# Mutating a minibinder against a DNA ligase D phosphoesterase domain

Target sequence: MARKPSCEDDVSRSRKPVFNVQKHHASHLHYDFRMEIGDVLKSWAIPKGPSMDPAVKRLALQVEDHDLGYADFEGVIEEGRYGAGPVLVWDTGWFEPVPGAAGGTAEAMLARGALAVILHGHRLKGRFSLFEMKGKPGQWLLVKQRDPEAEPDRDVTGDYTTSVLTGRTIEDLERAVAAGRLKTYHCSR

Starting minibinder: MSKREKLISRIKFVLIVLFAKQFAKAPKEEVAKVLEEKLKQVKEDREMYLDAVGDDDLDDDEVMELTLEVLKQMAEEFLKEKSQ

Predicted structure:
Amino acid sequence: MARKPSCEDDVSRSRKPVFNVQKHHASHLHYDFRMEIGDVLKSWAIPKGPSMDPAVKRLALQVEDHDLGYADFEGVIEEGRYGAGPVLVWDTGWFEPVPGAAGGTAEAMLARGALAVILHGHRLKGRFSLFEMKGKPGQWLLVKQRDPEAEPDRDVTGDYTTSVLTGRTIEDLERAVAAGRLKTYHCSR
Amino acid sequence: MSKREKLISRIKFVLIVLFAKQFAKAPKEEVAKVLEEKLKQVKEDREMYLDAVGDDDLDDDEVMELTLEVLKQMAEEFLKEKSQ
């Protein structure tokens, strides 16, 4: 679901909070899972990427917050910076807390170290749990819950290799930037 | 990249995200203590680290051995930086 931004719109109106997954080929391939909580993109690096299979637990390593404008960034980050390399938007959409879950709001759930959310993305859909391991600050697990959207045995990151915004692969993005067909965009981190 | 090179790259990524700041902040004389603590943590969390870096085709004991070796090499690199 796309927001309808305009210069007159107030961000306090009933817009839905964004989530996305950016596929990032820095020194090695990984995926960044991001959720709009408290006016920032709370962010986790997921070395193997997200999964729609409830039998799979994915290590999610909490990293620095990003500005909201970064959510739709695609491009090649400059050489010499941490995280340099191509980035594409592998999935995007909105999310909501699971009704009745402990904590109530995403902010409260995050503070408790355990989020139960429903993702409404192009590729990631349905109920997910994201929770911090006890005694391991910054080390979380992302798990698809069993529900009608679940896809047992599915390798969703292997099956989908393109941007949901542009249809480009990582390689396409590198070629487009090198050829001058795509300008690099920089939002705050 | 070979399968082994991809594995090493993934191990390095995970260990850097998890532990690089703690090694960077530690005084030179405490790097060995930090290393011991993190070696213990990786062993205690074996299943989780294997899920992050391994796959079904890999010998778990070999993956763990390589992970611990990479962590030791990482600590040595921080020691060299602090000596310069």
């Amino acid at each position: 679901m796309a927001r309808k931004p305009s210069c007159e719109d107030d961000v306090s109106r009933s817009r839905k909070p964004v989530f996305n997954v950016q596929k990032h080929h820095a020194s090695h391939l990984h995926y960044d899972f991001r959720m709009e909580i408290g006016d920032v993109l709370k962010s986790w690096a997921i070395p193997k990427g997200p999964s729609m299979d409830p039998a799979v637990k994915r290590l999610a390593l909490q990293v620095e917050d990003h500005d909201l404008g970064y959510a739709d960034f695609e491009g090649v980050i400059e050489e010499g910076r941490y995280g340099a390399g191509p980035v594409l938007v592998w999935d995007t959409g909105w999310f909501e807390p699971v009704p009745g879950a402990a904590g109530g709001t995403a902010e409260a759930m995050l503070a408790r170290g355990a989020l139960a959310v429903i993702l409404h993305g192009h590729r990631l859909k349905g109920r997910f749990s994201l929770f911090e391991m006890k005694g391991k600050p910054g080390q979380w697990l992302l798990v698809k819950q069993r529900d009608p959207e679940a896809e047992p045995d599915r390798d969703v990151t292997g099956d989908y290799t393109t941007s949901v915004l542009t249809g480009r692969t990582i390689e396409d993005l590198e070629r487009a930037v090198a050829a001058g067909r795509l300008k690099t965009y920089h939002c705050s981190r | 990249m070979s399968k082994r090179e991809k594995l090493i790259s993934r191990i390095k990524f995970v260990l850097i995200v998890l532990f690089a700041k703690q090694f960077a902040k530690a005084p030179k004389e405490e790097v060995a203590k930090v290393l011991e603590e993190k070696l213990k943590q990786v062993k205690e969390d074996r299943e989780m680290y294997l899920d992050a870096v391994g796959d079904d085709d890999l010998d778990d004991d070999e993956v763990m051995e390589l992970t611990l070796e990479v962590l030791k090499q990482m600590a040595e690199e921080f020691l060299k930086e602090k000596s310069q």

The target is a bacterial DNA ligase D 3'-phosphoesterase domain-containing protein, and the binder is a helical chain of 84 residues. On the binder's first helix, F13 lies against target H28, H30, A45 and P47, while V14, V17 and L18 gather around target L61, and K21 forms a salt bridge with target E64. The second helix meets target K48, L59, M133 and K136.

All structures and binding effects here come from calculation rather than experiment. Each variant is made from, and compared with, the best design so far, called the incumbent. Mutations always refer to the binder.

## G54W

G54, in the loop after helix 2, hydrogen-bonds through its backbone to target K48. What does tryptophan do here?

Predicted affinity holds level, and the starting design remains the incumbent. W54 keeps the hydrogen bond, which needs no particular side chain, and its ring finds no new partner.

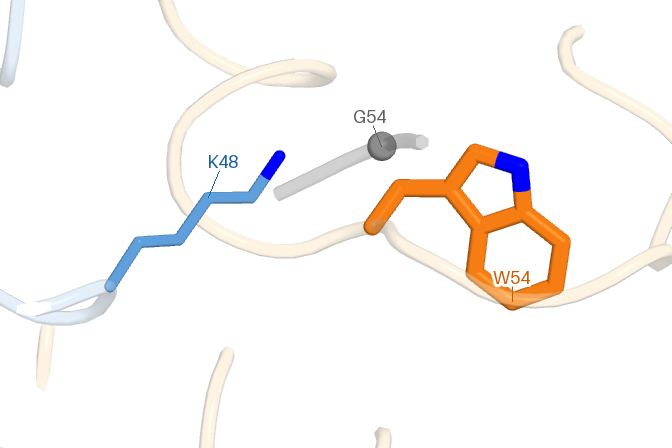
G54W beside target K48, with the old side chain in gray, the new one in orange and the target in blue. Dashes in these pictures mark polar contacts in a single prediction; the discussion ignores those that don't recur across predictions.

## Y49M

Y49, on helix 2, only grazes target Q139. How does a flexible methionine compare with the aromatic ring?

The two are about equal by the score, so Y49 stays. M49 has no lasting contact with the target, which suggests that the tyrosine's light touch contributes little.

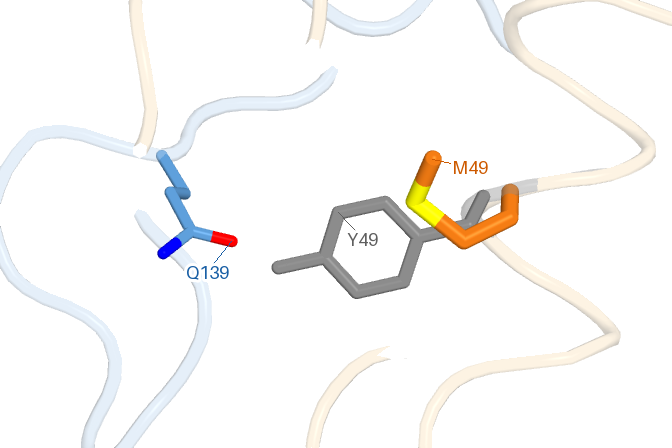
Y49M and target Q139.

## D45S and V53F

On helix 2, D45 rests against target K136 and forms a salt bridge with it, while V53 brushes target K48. What follows when they become serine and phenylalanine?

The modelled interface is about as good as before, and neither mutation is kept. S45 hydrogen-bonds to target K136, perhaps making up for the lost salt bridge. F53, despite its size, still only brushes target K48.

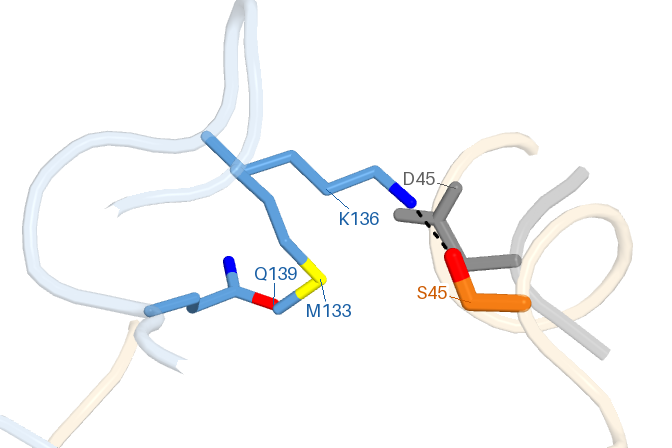
D45S with target M133, K136 and Q139.

## L18F and D45E

L18, on helix 1, sits against target L61 and Q139, and D45 pairs with target K136. What happens when they grow to phenylalanine and glutamate?

Predicted affinity falls, and the incumbent stands. The variant cannot be placed reliably on the target. The ring may crowd its neighbours, or the longer acid may fit poorly, but the two effects cannot be separated.

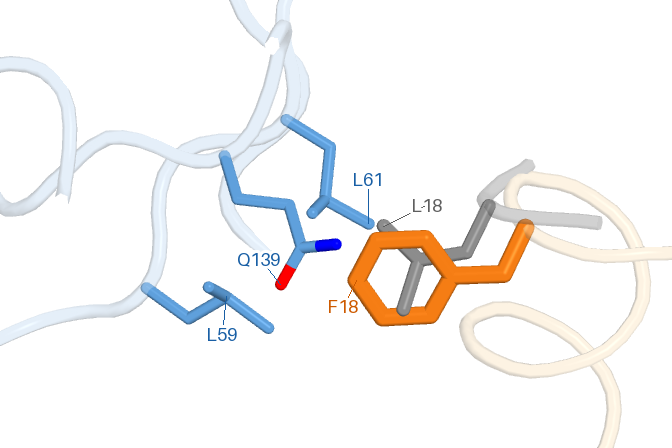
L18F with target L59, L61 and Q139.

## G54E

G54 meets the positively charged target K48 through a backbone hydrogen bond. Does adding the negative charge of glutamate matter?

It is expected neither to help nor to hurt, and glycine stays. E54 retains the backbone bond but forms no salt bridge: opposite charges can be neighbours without pairing.

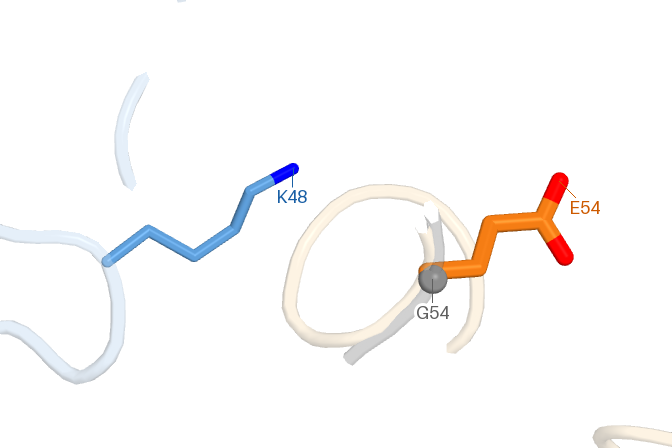
G54E and target K48.

## R10K and L50G

R10 on helix 1 lightly touches target P47, as L50 on helix 2 does target K48. What comes of substituting lysine and glycine?

Predicted affinity is essentially unchanged, so the pair is set aside. K10 keeps the positive charge and leans on target H28, while G50 makes no persistent contact. The contacts given up are marginal, which may explain the tolerance.

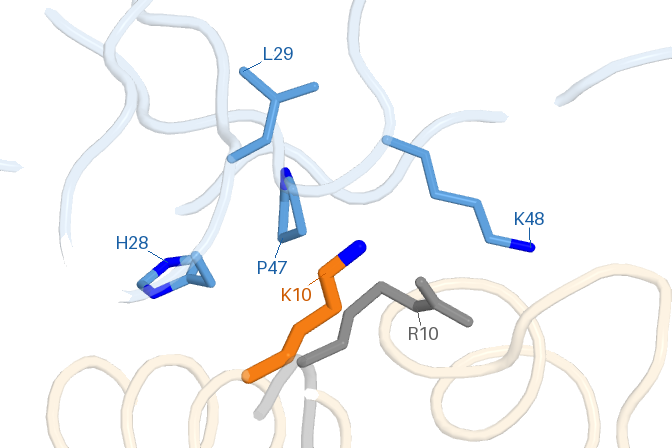
R10K among target H28, L29, P47 and K48.

## Q41R

Q41, on helix 2, just reaches target Q139. How does a longer, charged arginine fare?

The variant roughly ties with the incumbent by the score and is not adopted. R41 skims target P137 and Q139, apparently too lightly to matter.

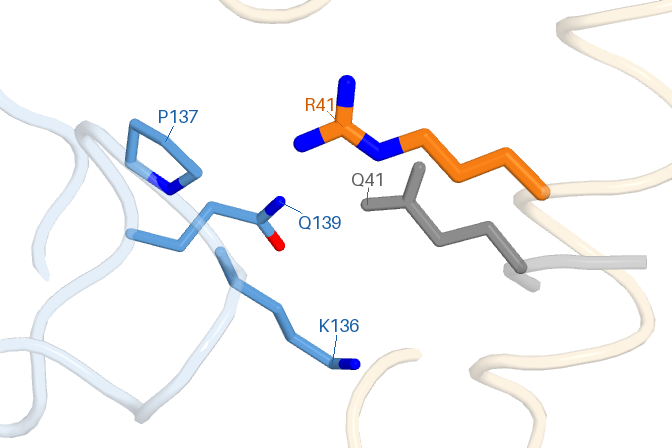
Q41R near target K136, P137 and Q139.

## R10H

R10 has only glancing contact with target P47. What is the effect of histidine, a shorter and mostly neutral side chain?

This mutation is expected to hurt, and R10 is retained. No dependable bound arrangement emerges, so contacts cannot explain the loss. Since lysine is tolerated alongside L50G, the position may prefer a long, flexible, positive side chain.

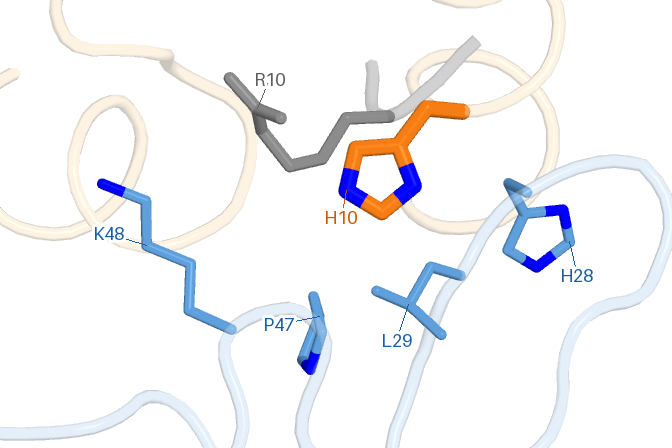
R10H among target H28, L29, P47 and K48.

## D51I and V70N

D51, on helix 2, makes a backbone hydrogen bond to target K48, while V70, on helix 3, has no stable target contact. What results from isoleucine at 51 and asparagine at 70?

Predicted affinity rises sharply, and the new incumbent carries both mutations. I51 gives up the hydrogen bond and settles against target K57. Elsewhere, binder I16 gains target R81 and binder M48 gains target Q139, while binder L18 leaves target L61.

Lysine has a hydrocarbon stem beneath its charged tip, which plausibly suits isoleucine. That makes I51 the likelier contributor, although this variant alone cannot assign the credit.

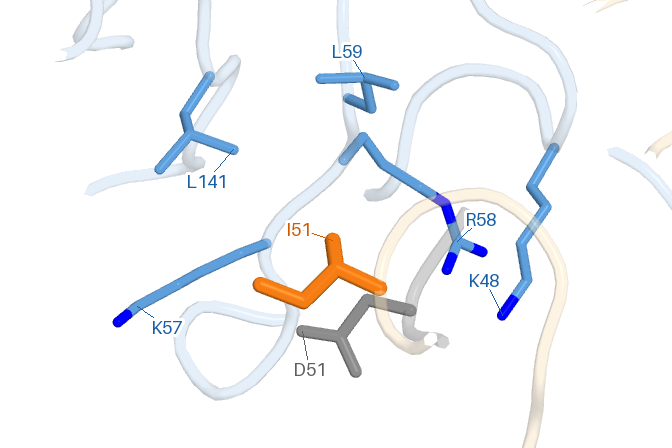
D51I with target K48, K57, R58, L59 and L141.

## A52G

A52, on helix 2, rests on target L59. What happens when glycine removes its methyl group?

The modelled interface deteriorates greatly, and the incumbent keeps A52. The binder shifts on the target, leaving G52 in faint contact with target K57, R58 and L59. Binder I16 loses target R81 and Y82, and binder M48 loses target Q139. In this particular sequence, the methyl seems to help seat both helices.

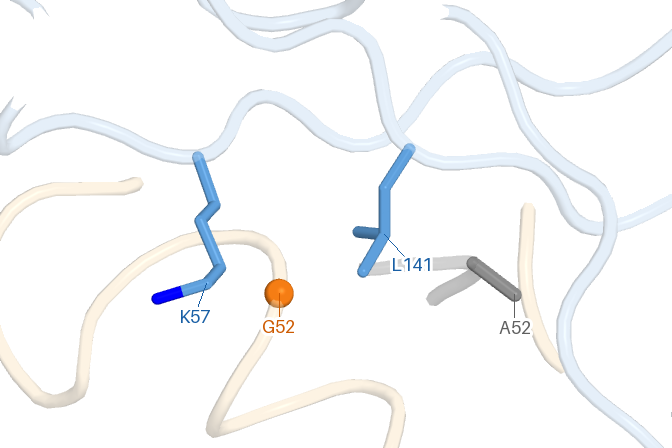
A52G with target K57 and L141, the old binder overlaid on the new pose.

## L18I

In the incumbent, L18 contacts target Q139. How does its isomer isoleucine, which branches closer to the backbone, compare?

The variant is superior by the score, and L18I is carried forward. I18 lies against target L61 instead of Q139, while binder I16 lets go of target R81. A leucine is probably a better partner than a polar glutamine for this hydrophobic side chain.

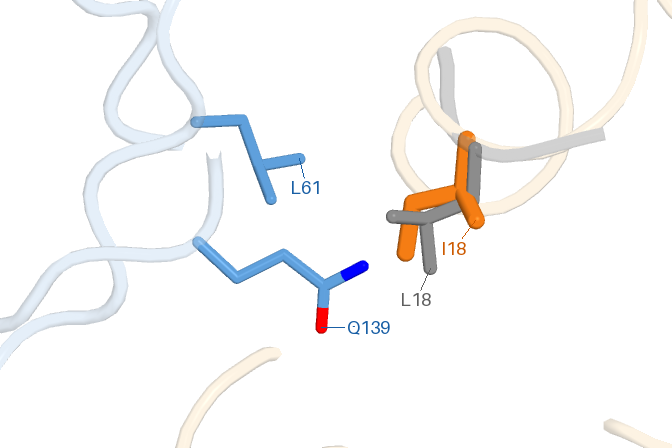
L18I with target L61 and Q139.

## G54L

G54 still holds target K48 by a backbone hydrogen bond. What does leucine do in this loop?

Predicted affinity falls steeply, and glycine stays. The variant yields no trustworthy pose. Bulk alone is a poor explanation, since the starting design accepts tryptophan and glutamate. The cause may be specific to leucine, or the mutations adopted since, including nearby D51I, may leave the loop less freedom.

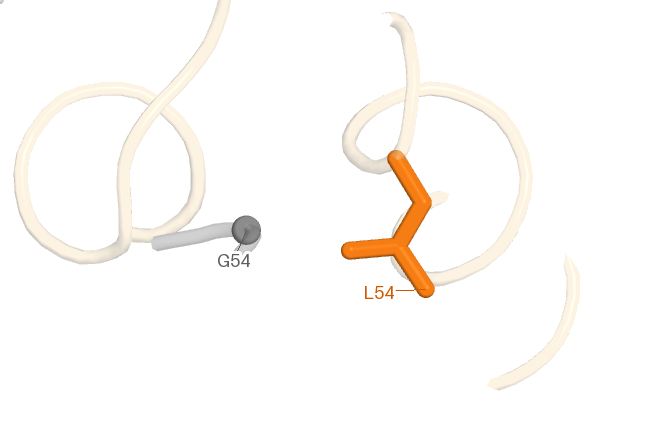
G54L laid onto the earlier design's pose, with no target residue near enough to draw.

## S9E and F13I

On helix 1, S9 hydrogen-bonds to target H28 through both backbone and side chain, and F13 spans target H28, H30, A45 and P47. How do glutamate at 9 and isoleucine at 13 fare?

The variant is far inferior by the score and is dropped. E9 touches target H28 without those hydrogen bonds, bonding instead to the backbone of target L29. I13 keeps the histidines but misses target A45 and P47, although binder V14 gains target L61. Losing the broad ring, the serine's bonds or both could be responsible.

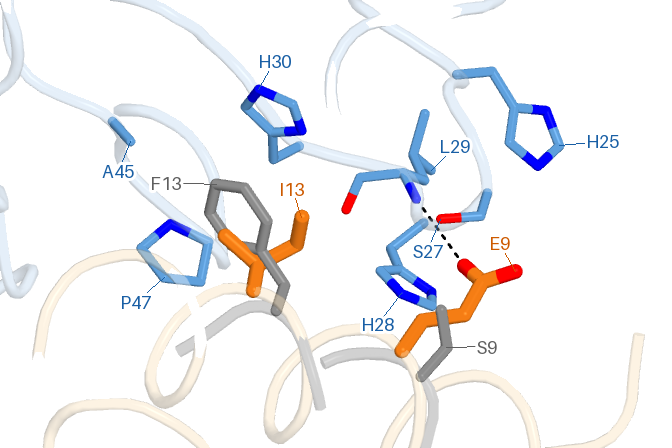
S9E and F13I with target residues including H28, L29, H30, A45 and P47.

## A52G in the presence of I18

The incumbent now carries I18, and A52 still rests on target L59. What does glycine do in this setting?

The modelled interface improves, and A52G joins the incumbent. G52 only skims target P47, K48 and L59, but binder V14 gains target L59 and L61, and binder V17 gains target Y82.

Removing the methyl may let helix 1 settle closer when I18 is present. Only L18I distinguishes this variant from the earlier A52G variant, so a residue on one helix reverses the predicted effect of a mutation on the other.

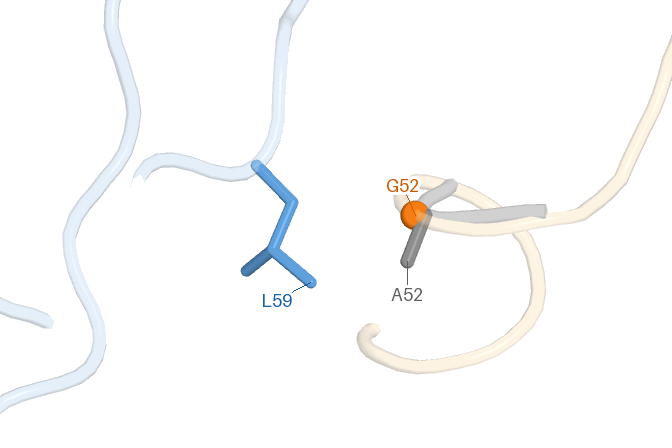
A52G and target L59.

## D45L and E81Q

D45 forms its salt bridge with target K136, while E81, on helix 3, has no regular partner on the target. What if leucine and glutamine replace these acids?

Together they are expected to hurt, so both acids stay. L45 still touches target K136 but cannot pair with its charge, and Q81 remains unengaged. Binder V17 loses target Y82, and binder M48 loses target K136. Given the earlier tolerance of serine, losing a polar bond at 45 is a plausible cause, though E81Q cannot be excluded.

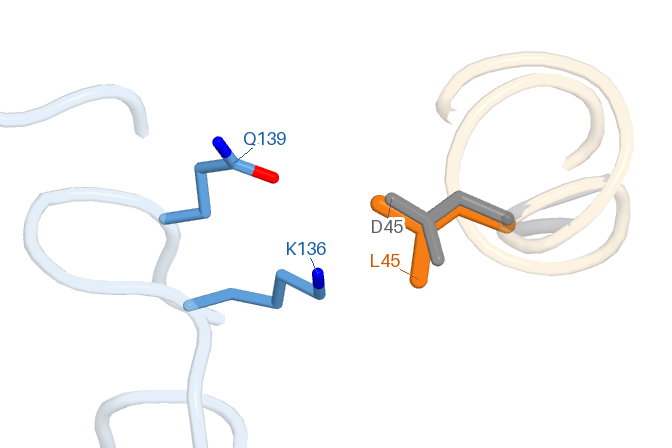
D45L with target K136 and Q139.

## G54L in the presence of G52

With glycine now at 52, G54 keeps its backbone bond to target K48. How does leucine at 54 behave here?

The modelled interface deteriorates severely, and the incumbent is unchanged. Again the binder has no reliable placement, so there are no contacts to interpret. Any flexibility added by G52 appears insufficient to accommodate leucine.

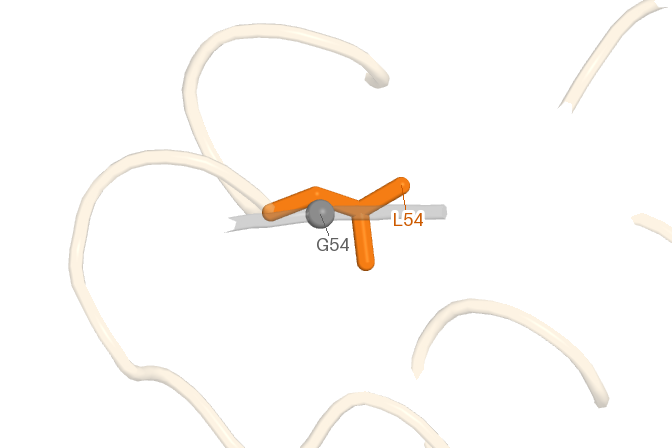
G54L superimposed on the earlier design's pose, with no target residue within drawing range.

## I51D

I51 now nestles among target K57, R58, L59 and L141. What happens when it reverts to aspartate while N70 remains?

Predicted affinity falls a long way, and I51 is kept. D51 regains the backbone bond to target K48 but abandons that packing. Binder R10 also loses target K48, and binder M48 loses target K136. This variant isolates position 51 and supports D51I as the source of the earlier gain, probably because this patch of leucines and hydrocarbon stems favors a nonpolar partner.

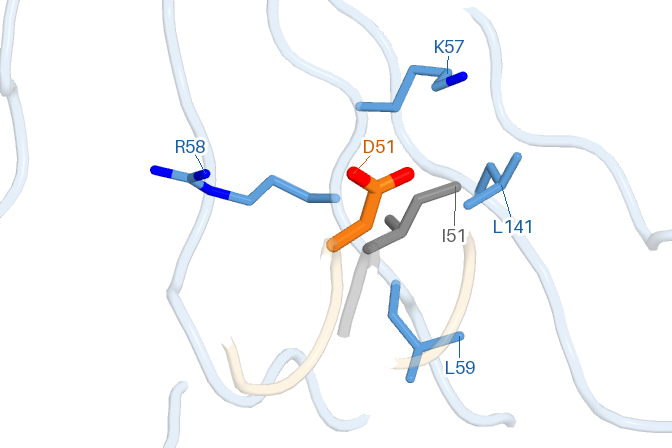
I51D with target K57, R58, L59 and L141.

## I18Q

I18 lies against target L61. How does polar glutamine compare?

The two are about level by the score, and I18 stays. Q18 only grazes target L61 and Q139. Binder S9 loses its backbone bond to target H28, and binder V14 and V17 lose target L59 and Y82, respectively. These losses do not explain the tie, which cautions against treating hydrophobic packing at 18 as essential.

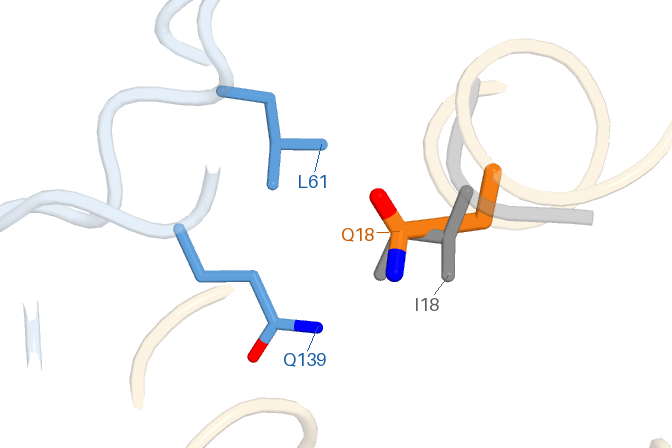
I18Q with target L61 and Q139.

## What this target wants from a binder

The best design carries L18I, D51I, A52G and V70N. It is far superior to the start by the score, and its interface is predicted with confidence.

Final sequence: MSKREKLISRIKFVLIVIFAKQFAKAPKEEVAKVLEEKLKQVKEDREMYLIGVGDDDLDDDEVMELTLENLKQMAEEFLKEKSQ

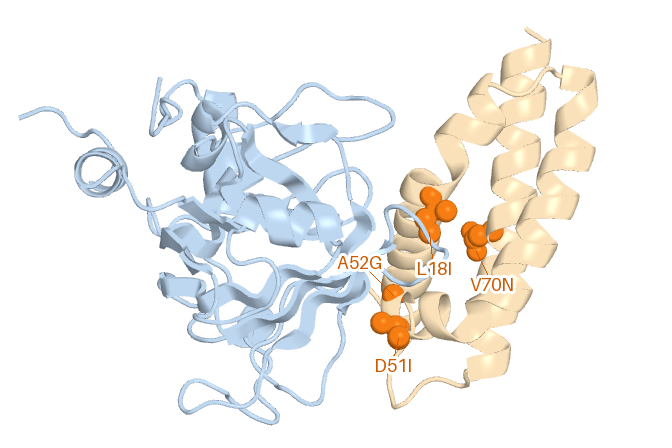
The final complex, with the target in pale blue, the binder in pale orange and side chains that differ from the start as orange spheres.

On binder helix 2, the predictions most clearly favor hydrophobic isoleucine over aspartate at 51, facing target K57, R58, L59 and L141. Binder M48 extends the packing across target L59, M133, K136 and Q139. Position 45 appears to prefer a short polar partner for target K136. Glycine at 52 is favored with I18 but strongly disfavored with L18, so these positions are best chosen together.

On helix 1, the favored design sets aromatic F13 against target H28, H30, A45 and P47, with S9 hydrogen-bonding to target H28. The branched nonpolar residues V14, I16, V17 and I18 together cover target P47, L59, L61 and Y82, although glutamine is tolerated at 18. A long, positive side chain seems to suit position 10, and binder K21 pairs with target E64, a contact no variant tests.

The predictions argue against histidine at 10 and against the pairs S9E with F13I, L18F with D45E, and D45L with E81Q. In the later designs they also favor keeping glycine rather than leucine at 54, where the binder's backbone supplies the bond to target K48.